Side-chain edits to a minibinder against a DUF6471 domain-containing protein

The target was a DUF6471 domain-containing protein from Caulobacterales, with this sequence: MTIPVTPVAAAPRVIQKVPVKAILKAELKRRDMTYADLVACLAAQGVTETEANLRNKISRGAFTAAFFIQCLTAIGCDVVQIRPSAPASQE

The starting design was a 74-residue minibinder: SPAKAALKKLGKKTVTRIAKKVAKDILSSGSDGKINLKSLEGQLIAASLFYVKFGENEDDLEFVAYLILRIAAQ

The site combined a largely nonpolar helical surface of the target, including V20, A65, F68, I69 and L72, with a short strand from V79 to Q81 and the neighbouring loops. Binder G33, I35 and L37 formed backbone hydrogen bonds with target I82, V80 and D78, respectively. The binder's third helix lay against target V20, F68, I69 and I82, while its fourth met A65, A66 and I69.

All structures and effects on binding described here came from computational prediction, not from experiments. Each candidate carried one edit and was compared with the working design, meaning the best design up to that point.

Candidate 1. With V52L, the prediction for the binder against the target was no change from the working design. Neither valine nor leucine kept a steady contact with the target, so the longer side chain apparently had nothing to add at the interface. V52 stayed.

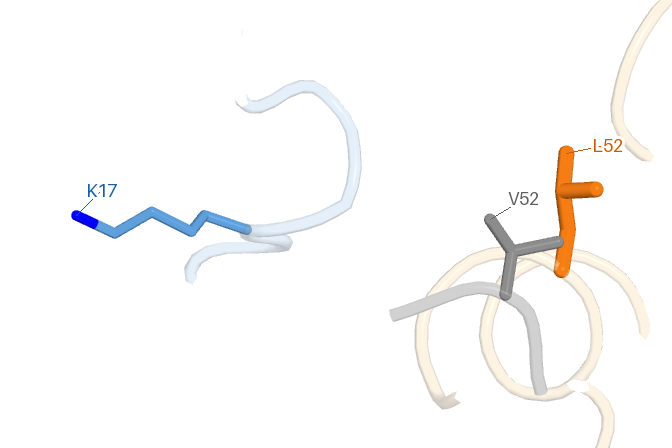
Close-up of V52L near target K17, with the old side chain in gray, the new one in orange and the target in blue. In every panel, a dashed line is a polar contact in that particular model; only those that persist from model to model count as bonds in the text.

Candidate 2. After D32Q, the binder was predicted to roughly match the working design in affinity. The backbone of this loop aspartate had hydrogen-bonded to target Q81, whereas glutamine only grazed Q81 and R83. A bond from the backbone of binder L27 to target R83 also disappeared. Neither bond seemed decisive, and D32 was retained.

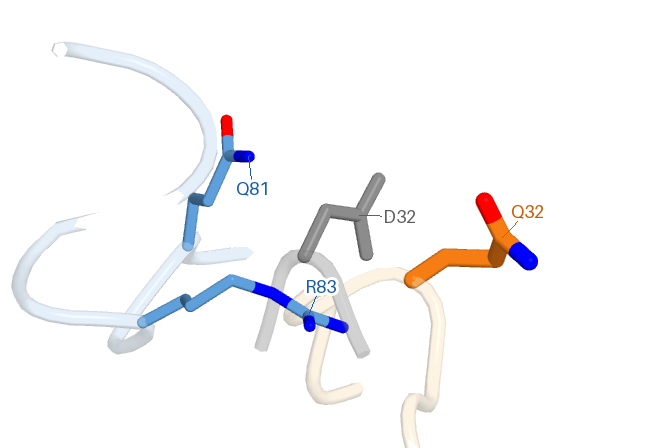
Close-up of D32Q with target Q81 and R83.

Candidate 3. The I35Y variant looked like a worse binder than the working design in the prediction. In the binder's strand, I35 had paired its backbone with target V80 and rested against I82. The variant could not be placed reliably, so its contacts were unknown. A bulky ring with a polar tip may have fitted poorly beside the paired strands. The edit was dropped.

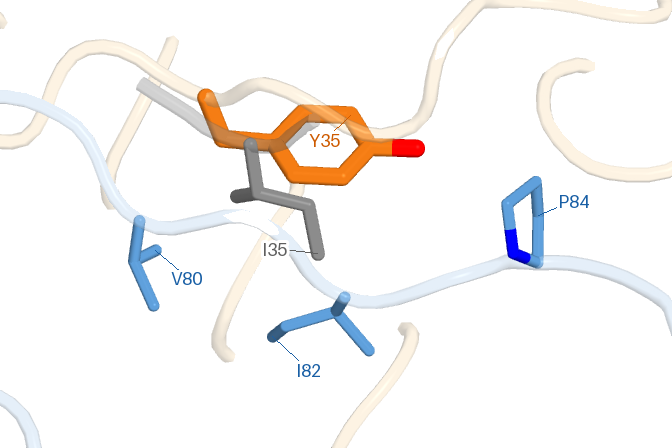
Close-up of I35Y with target V80, I82 and P84.

Candidate 4. For D60L, the computed result was a large regression from the working design. D60, in the binder's fourth helix, had hydrogen-bonded to the backbone of target A65. Aspartate is well suited to the exposed amide groups at the start of a helix, and a leucine side chain cannot accept such a bond. That loss was a plausible cause, although the variant gave no trustworthy pose to inspect. D60 stayed.

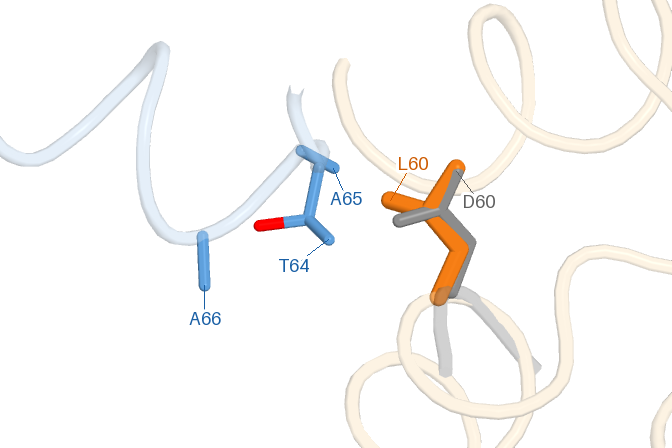
Close-up of D60L, laid onto the earlier design's pose, with target T64, A65 and A66.

Candidate 5. After F50I, the binder showed a predicted gain in affinity over the working design. From the third helix, phenylalanine had touched target V20, F63, T64, A65 and F68, of which isoleucine kept V20, A65 and F68. Elsewhere, binder F54 reached target V18, and binder L27 lost its bond to target R83. The smaller hydrophobic side chain may have let the surfaces settle together more comfortably. F50I was carried forward.

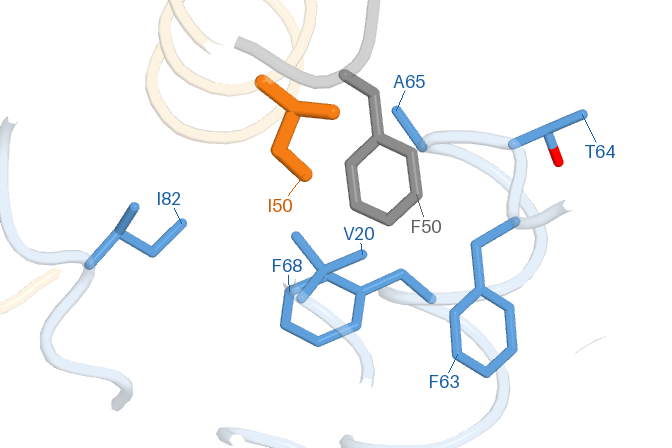
Close-up of F50I with target V20, F63, T64, A65 and F68.

Candidate 6. The F63D variant was modelled as a far worse binder than the working design. The binder's F63, in the fourth helix, had covered target A65 and A66. Aspartate hydrogen-bonded to both their backbones and to target T64, while still touching A66. Those bonds probably could not repay the loss of nonpolar cover and the cost of drawing a charge out of water. The phenylalanine was kept.

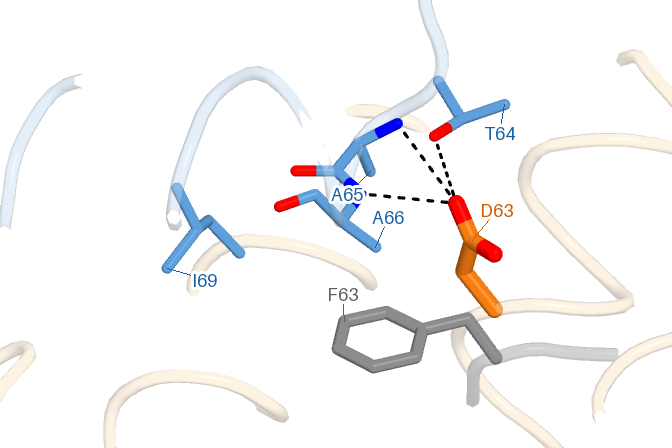
Close-up of binder F63D with target T64, A65, A66 and I69.

Candidate 7. For L37V, the prediction was essentially no change from the working design. This loop leucine had leaned on target L72, T73 and V80. Valine touched L72 and D78 and preserved the backbone bond to D78. Binder K38 gained a salt bridge with target D78, while binder F54 lost contact with target V18. These shifts seemed to be minor or to cancel, and L37 stayed.

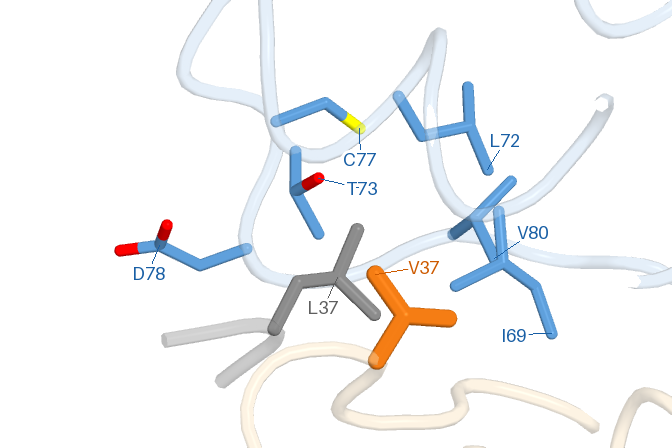
Close-up of L37V with target L72, T73, D78 and V80.

Candidate 8. After I26F, the binder was expected to have higher affinity than the working design. Neither residue at this second-helix position held a steady contact with the target. However, binder I50 gained target V18 and binder K53 gained target K17 and V18, while binder F54 lost V18. The benefit was therefore probably indirect, perhaps arising from packing within the binder. I26F joined the working design.

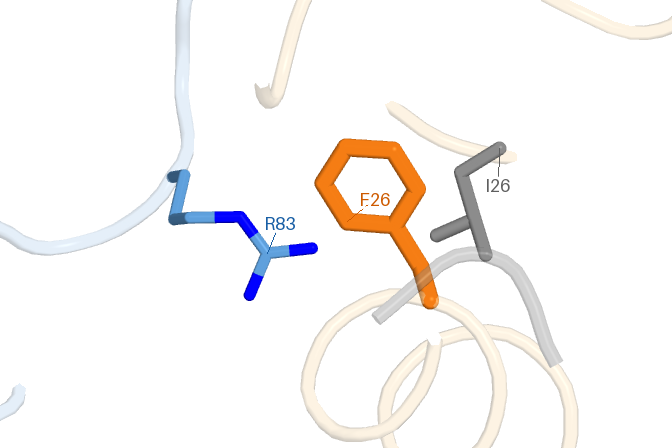
Close-up of I26F with target R83.

Candidate 9. The I35V variant looked neither better nor worse than the working design in predicted binding. Like isoleucine, valine paired its backbone with target V80 and lay against I82. Both are beta-branched residues that suit a strand, which may explain why this edit was tolerated when tyrosine was not. I35 was retained.

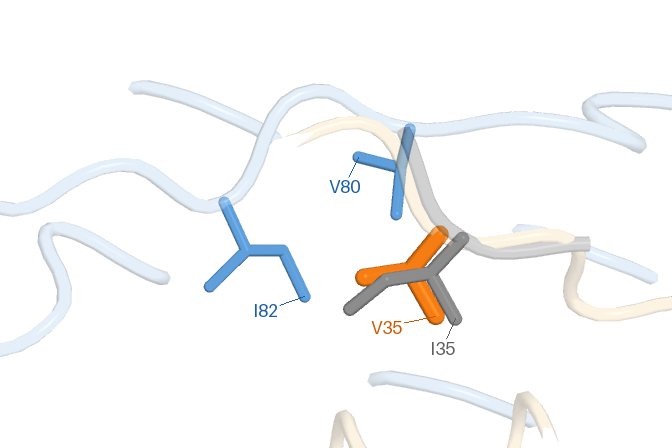
Close-up of I35V with target V80 and I82.

Candidate 10. With D60A, predicted binding fell far below that of the working design. Alanine lost the hydrogen bond to target A65 and scarcely reached that residue. Binder D59 took up a bond to the A65 backbone and touched target T64, and binder F54 met target I82. Meanwhile, binder I50 and K53 lost target V18, and K53 also lost K17. Since both a small and a large nonpolar replacement fared badly, the aspartate's bond from position 60 appeared important. D60 stayed.

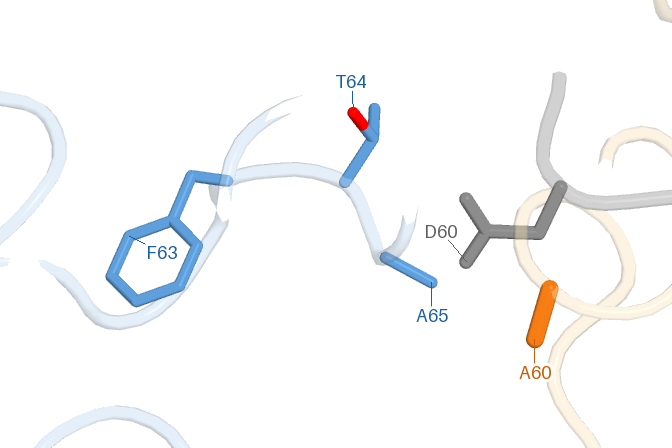
Close-up of D60A with target F63, T64 and A65.

Candidate 11. After A46V, the binder showed a computed gain in affinity over the working design. Alanine in the third helix had only brushed target I69 and I82. Valine sat against both and reached F68, and binder K34 gained contact with target Q81. The added methyl groups likely filled spare room among the target's hydrophobic side chains. A46V was carried forward.

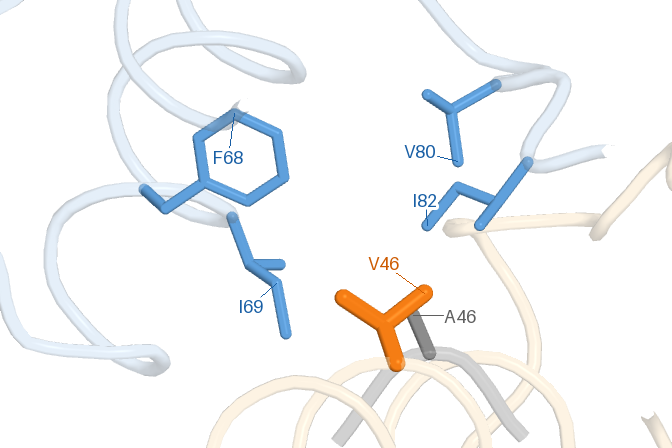
Close-up of A46V with target F68, I69 and I82.

Candidate 12. The L37F variant was predicted to be a worse binder than the working design. Phenylalanine kept leucine's contacts with target L72, D78 and V80, along with the backbone bond, and added I69, C77 and V79. Binder N36 also met target V79. The wider contact did not explain the decline, though a rigid ring may have been awkward to accommodate. L37 stayed.

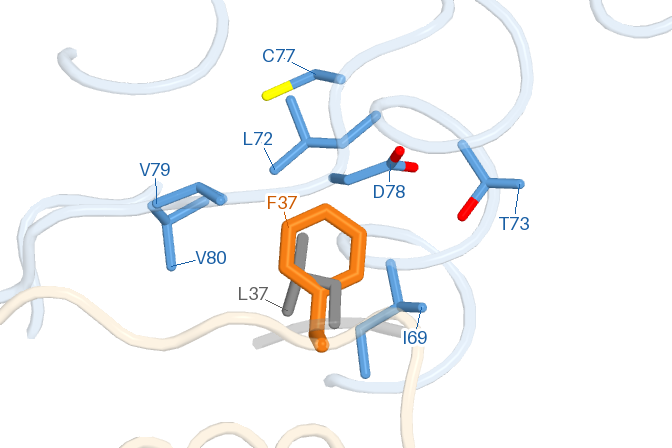
Close-up of L37F with target I69, L72, C77, D78, V79 and V80.

Candidate 13. For D59N, the modelled result was no real change from the working design. Aspartate and asparagine at this fourth-helix position each made only glancing contact with target T64. The charge therefore seemed to matter little at this edge of the interface, and the edit was not kept.

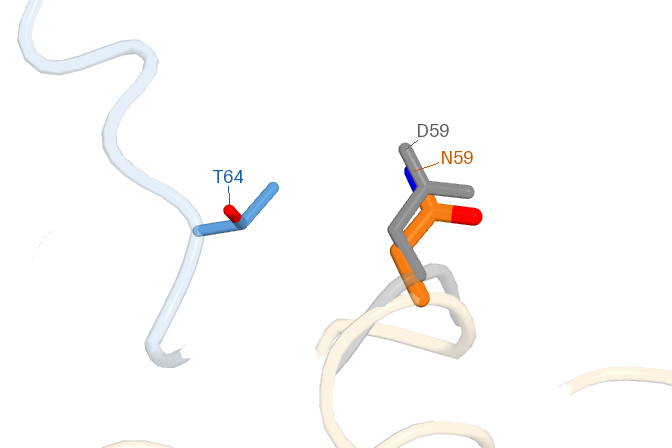
Close-up of D59N with target T64.

Candidate 14. After F26L, the binder showed a predicted loss in affinity relative to the working design. F26 had only skimmed target I82. Leucine made a hydrogen bond through its backbone to target R83, but binder I50 lost the contact with target V18 that had arrived with I26F. This again suggested that the ring supported the interface indirectly, in a way neither aliphatic residue matched. F26 was retained.

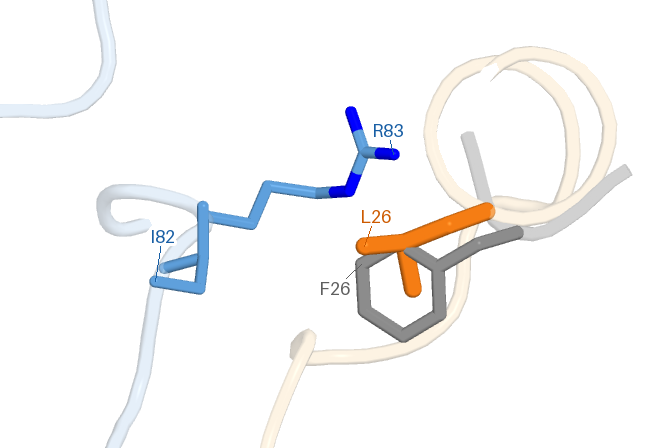
Close-up of F26L with target I82 and R83.

Candidate 15. The F54N variant looked like a better binder than the working design in the prediction. The loop phenylalanine had rested on target K17 and V20. Asparagine lay against K17 and V18 and hydrogen-bonded to the V18 backbone. A small amide could satisfy a polar group on the target's loop that a phenyl ring could not, which plausibly accounted for the gain. F54N was carried forward.

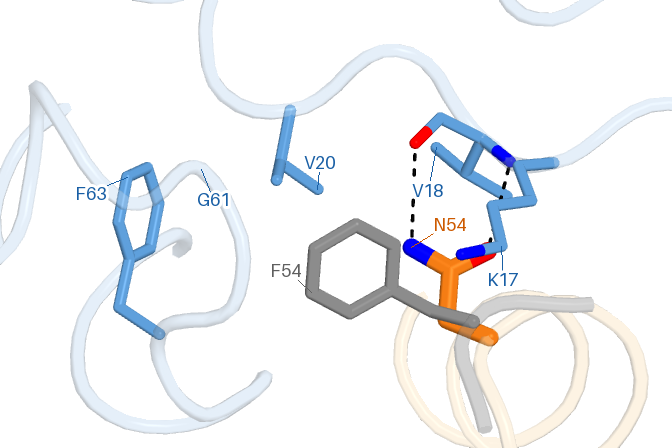
Close-up of F54N with target K17, V18 and V20.

Candidate 16. With L37M, computed binding was about level with that of the working design. Methionine preserved leucine's contacts with target L72, D78 and V80 and the backbone bond to D78, and also reached I69. Its flexible chain may have adapted to the space more readily than phenylalanine had, without offering an advantage over leucine. L37 stayed.

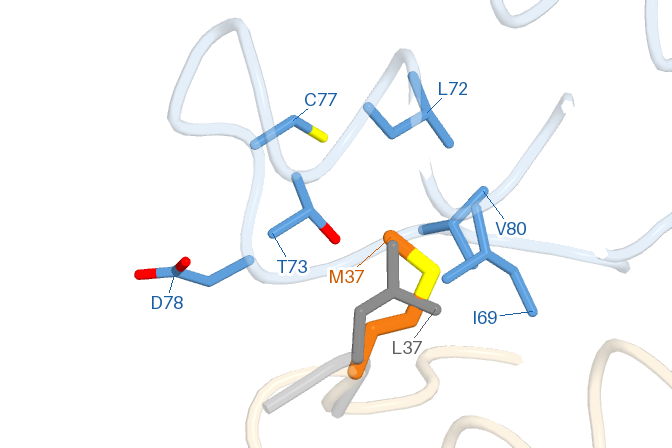
Close-up of L37M with target I69, L72, D78 and V80.

Candidate 17. After V46Y, the binder was expected to have lower affinity than the working design. Tyrosine kept valine's contacts with target F68, I69 and I82 and extended to V18 and V80. Binder I35 shifted its packing from target I82 to V80, and binder D60 settled against target A65. Binder K34 and F63 lost target Q81 and I69, respectively. The large ring probably overfilled the space and disturbed the surrounding interface, and V46 was retained.

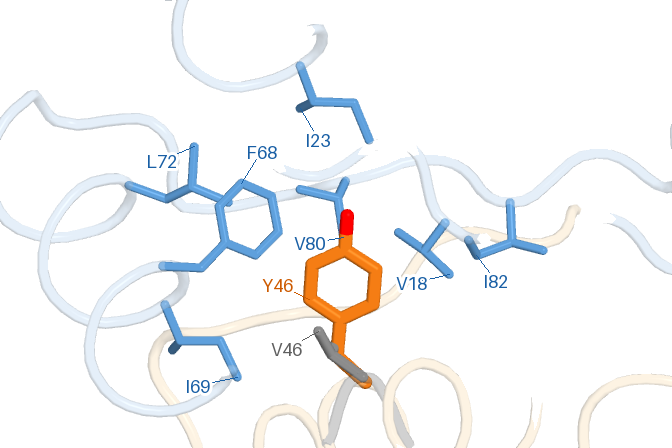
Close-up of V46Y with target V18, F68, I69, V80 and I82.

The best design overall was candidate 15, which combined I26F, A46V, F50I and F54N. It was predicted to bind far better than the starting design, and its interface was modelled with confidence.

Its sequence was: SPAKAALKKLGKKTVTRIAKKVAKDFLSSGSDGKINLKSLEGQLIVASLIYVKNGENEDDLEFVAYLILRIAAQ

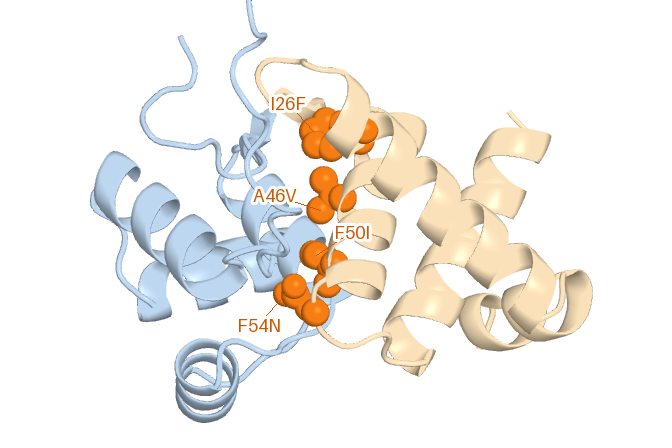
The whole final complex, with the target in pale blue, the binder in pale orange and the side chains changed by I26F, A46V, F50I and F54N as orange spheres.

Against this target, the predictions favored compact, branched hydrophobic side chains on the binder's third helix. V46 suited target F68, I69 and I82, where alanine seemed too small and tyrosine too large. I50 suited target V18, V20, A65 and F68 and was preferred to phenylalanine. Alongside them, binder G33, I35 and L37 supplied backbone pairing along the target stretch from D78 to I82. Position 35 accepted isoleucine or valine, and position 37 accepted leucine, valine or methionine.

Around that core, the predictions favored short polar side chains that bonded to the target's backbone, above all binder D60 at target A65, and also binder N54 at target V18. They favored phenylalanine at binder position 63, covering target A65, A66 and I69, and at position 26, where it probably acted indirectly. The changes to avoid, by these predictions, were nonpolar replacements for D60, aspartate at 63, an aliphatic residue at 26, and aromatic bulk at 35, 37, 46 or 50, even where a ring touched more of the target.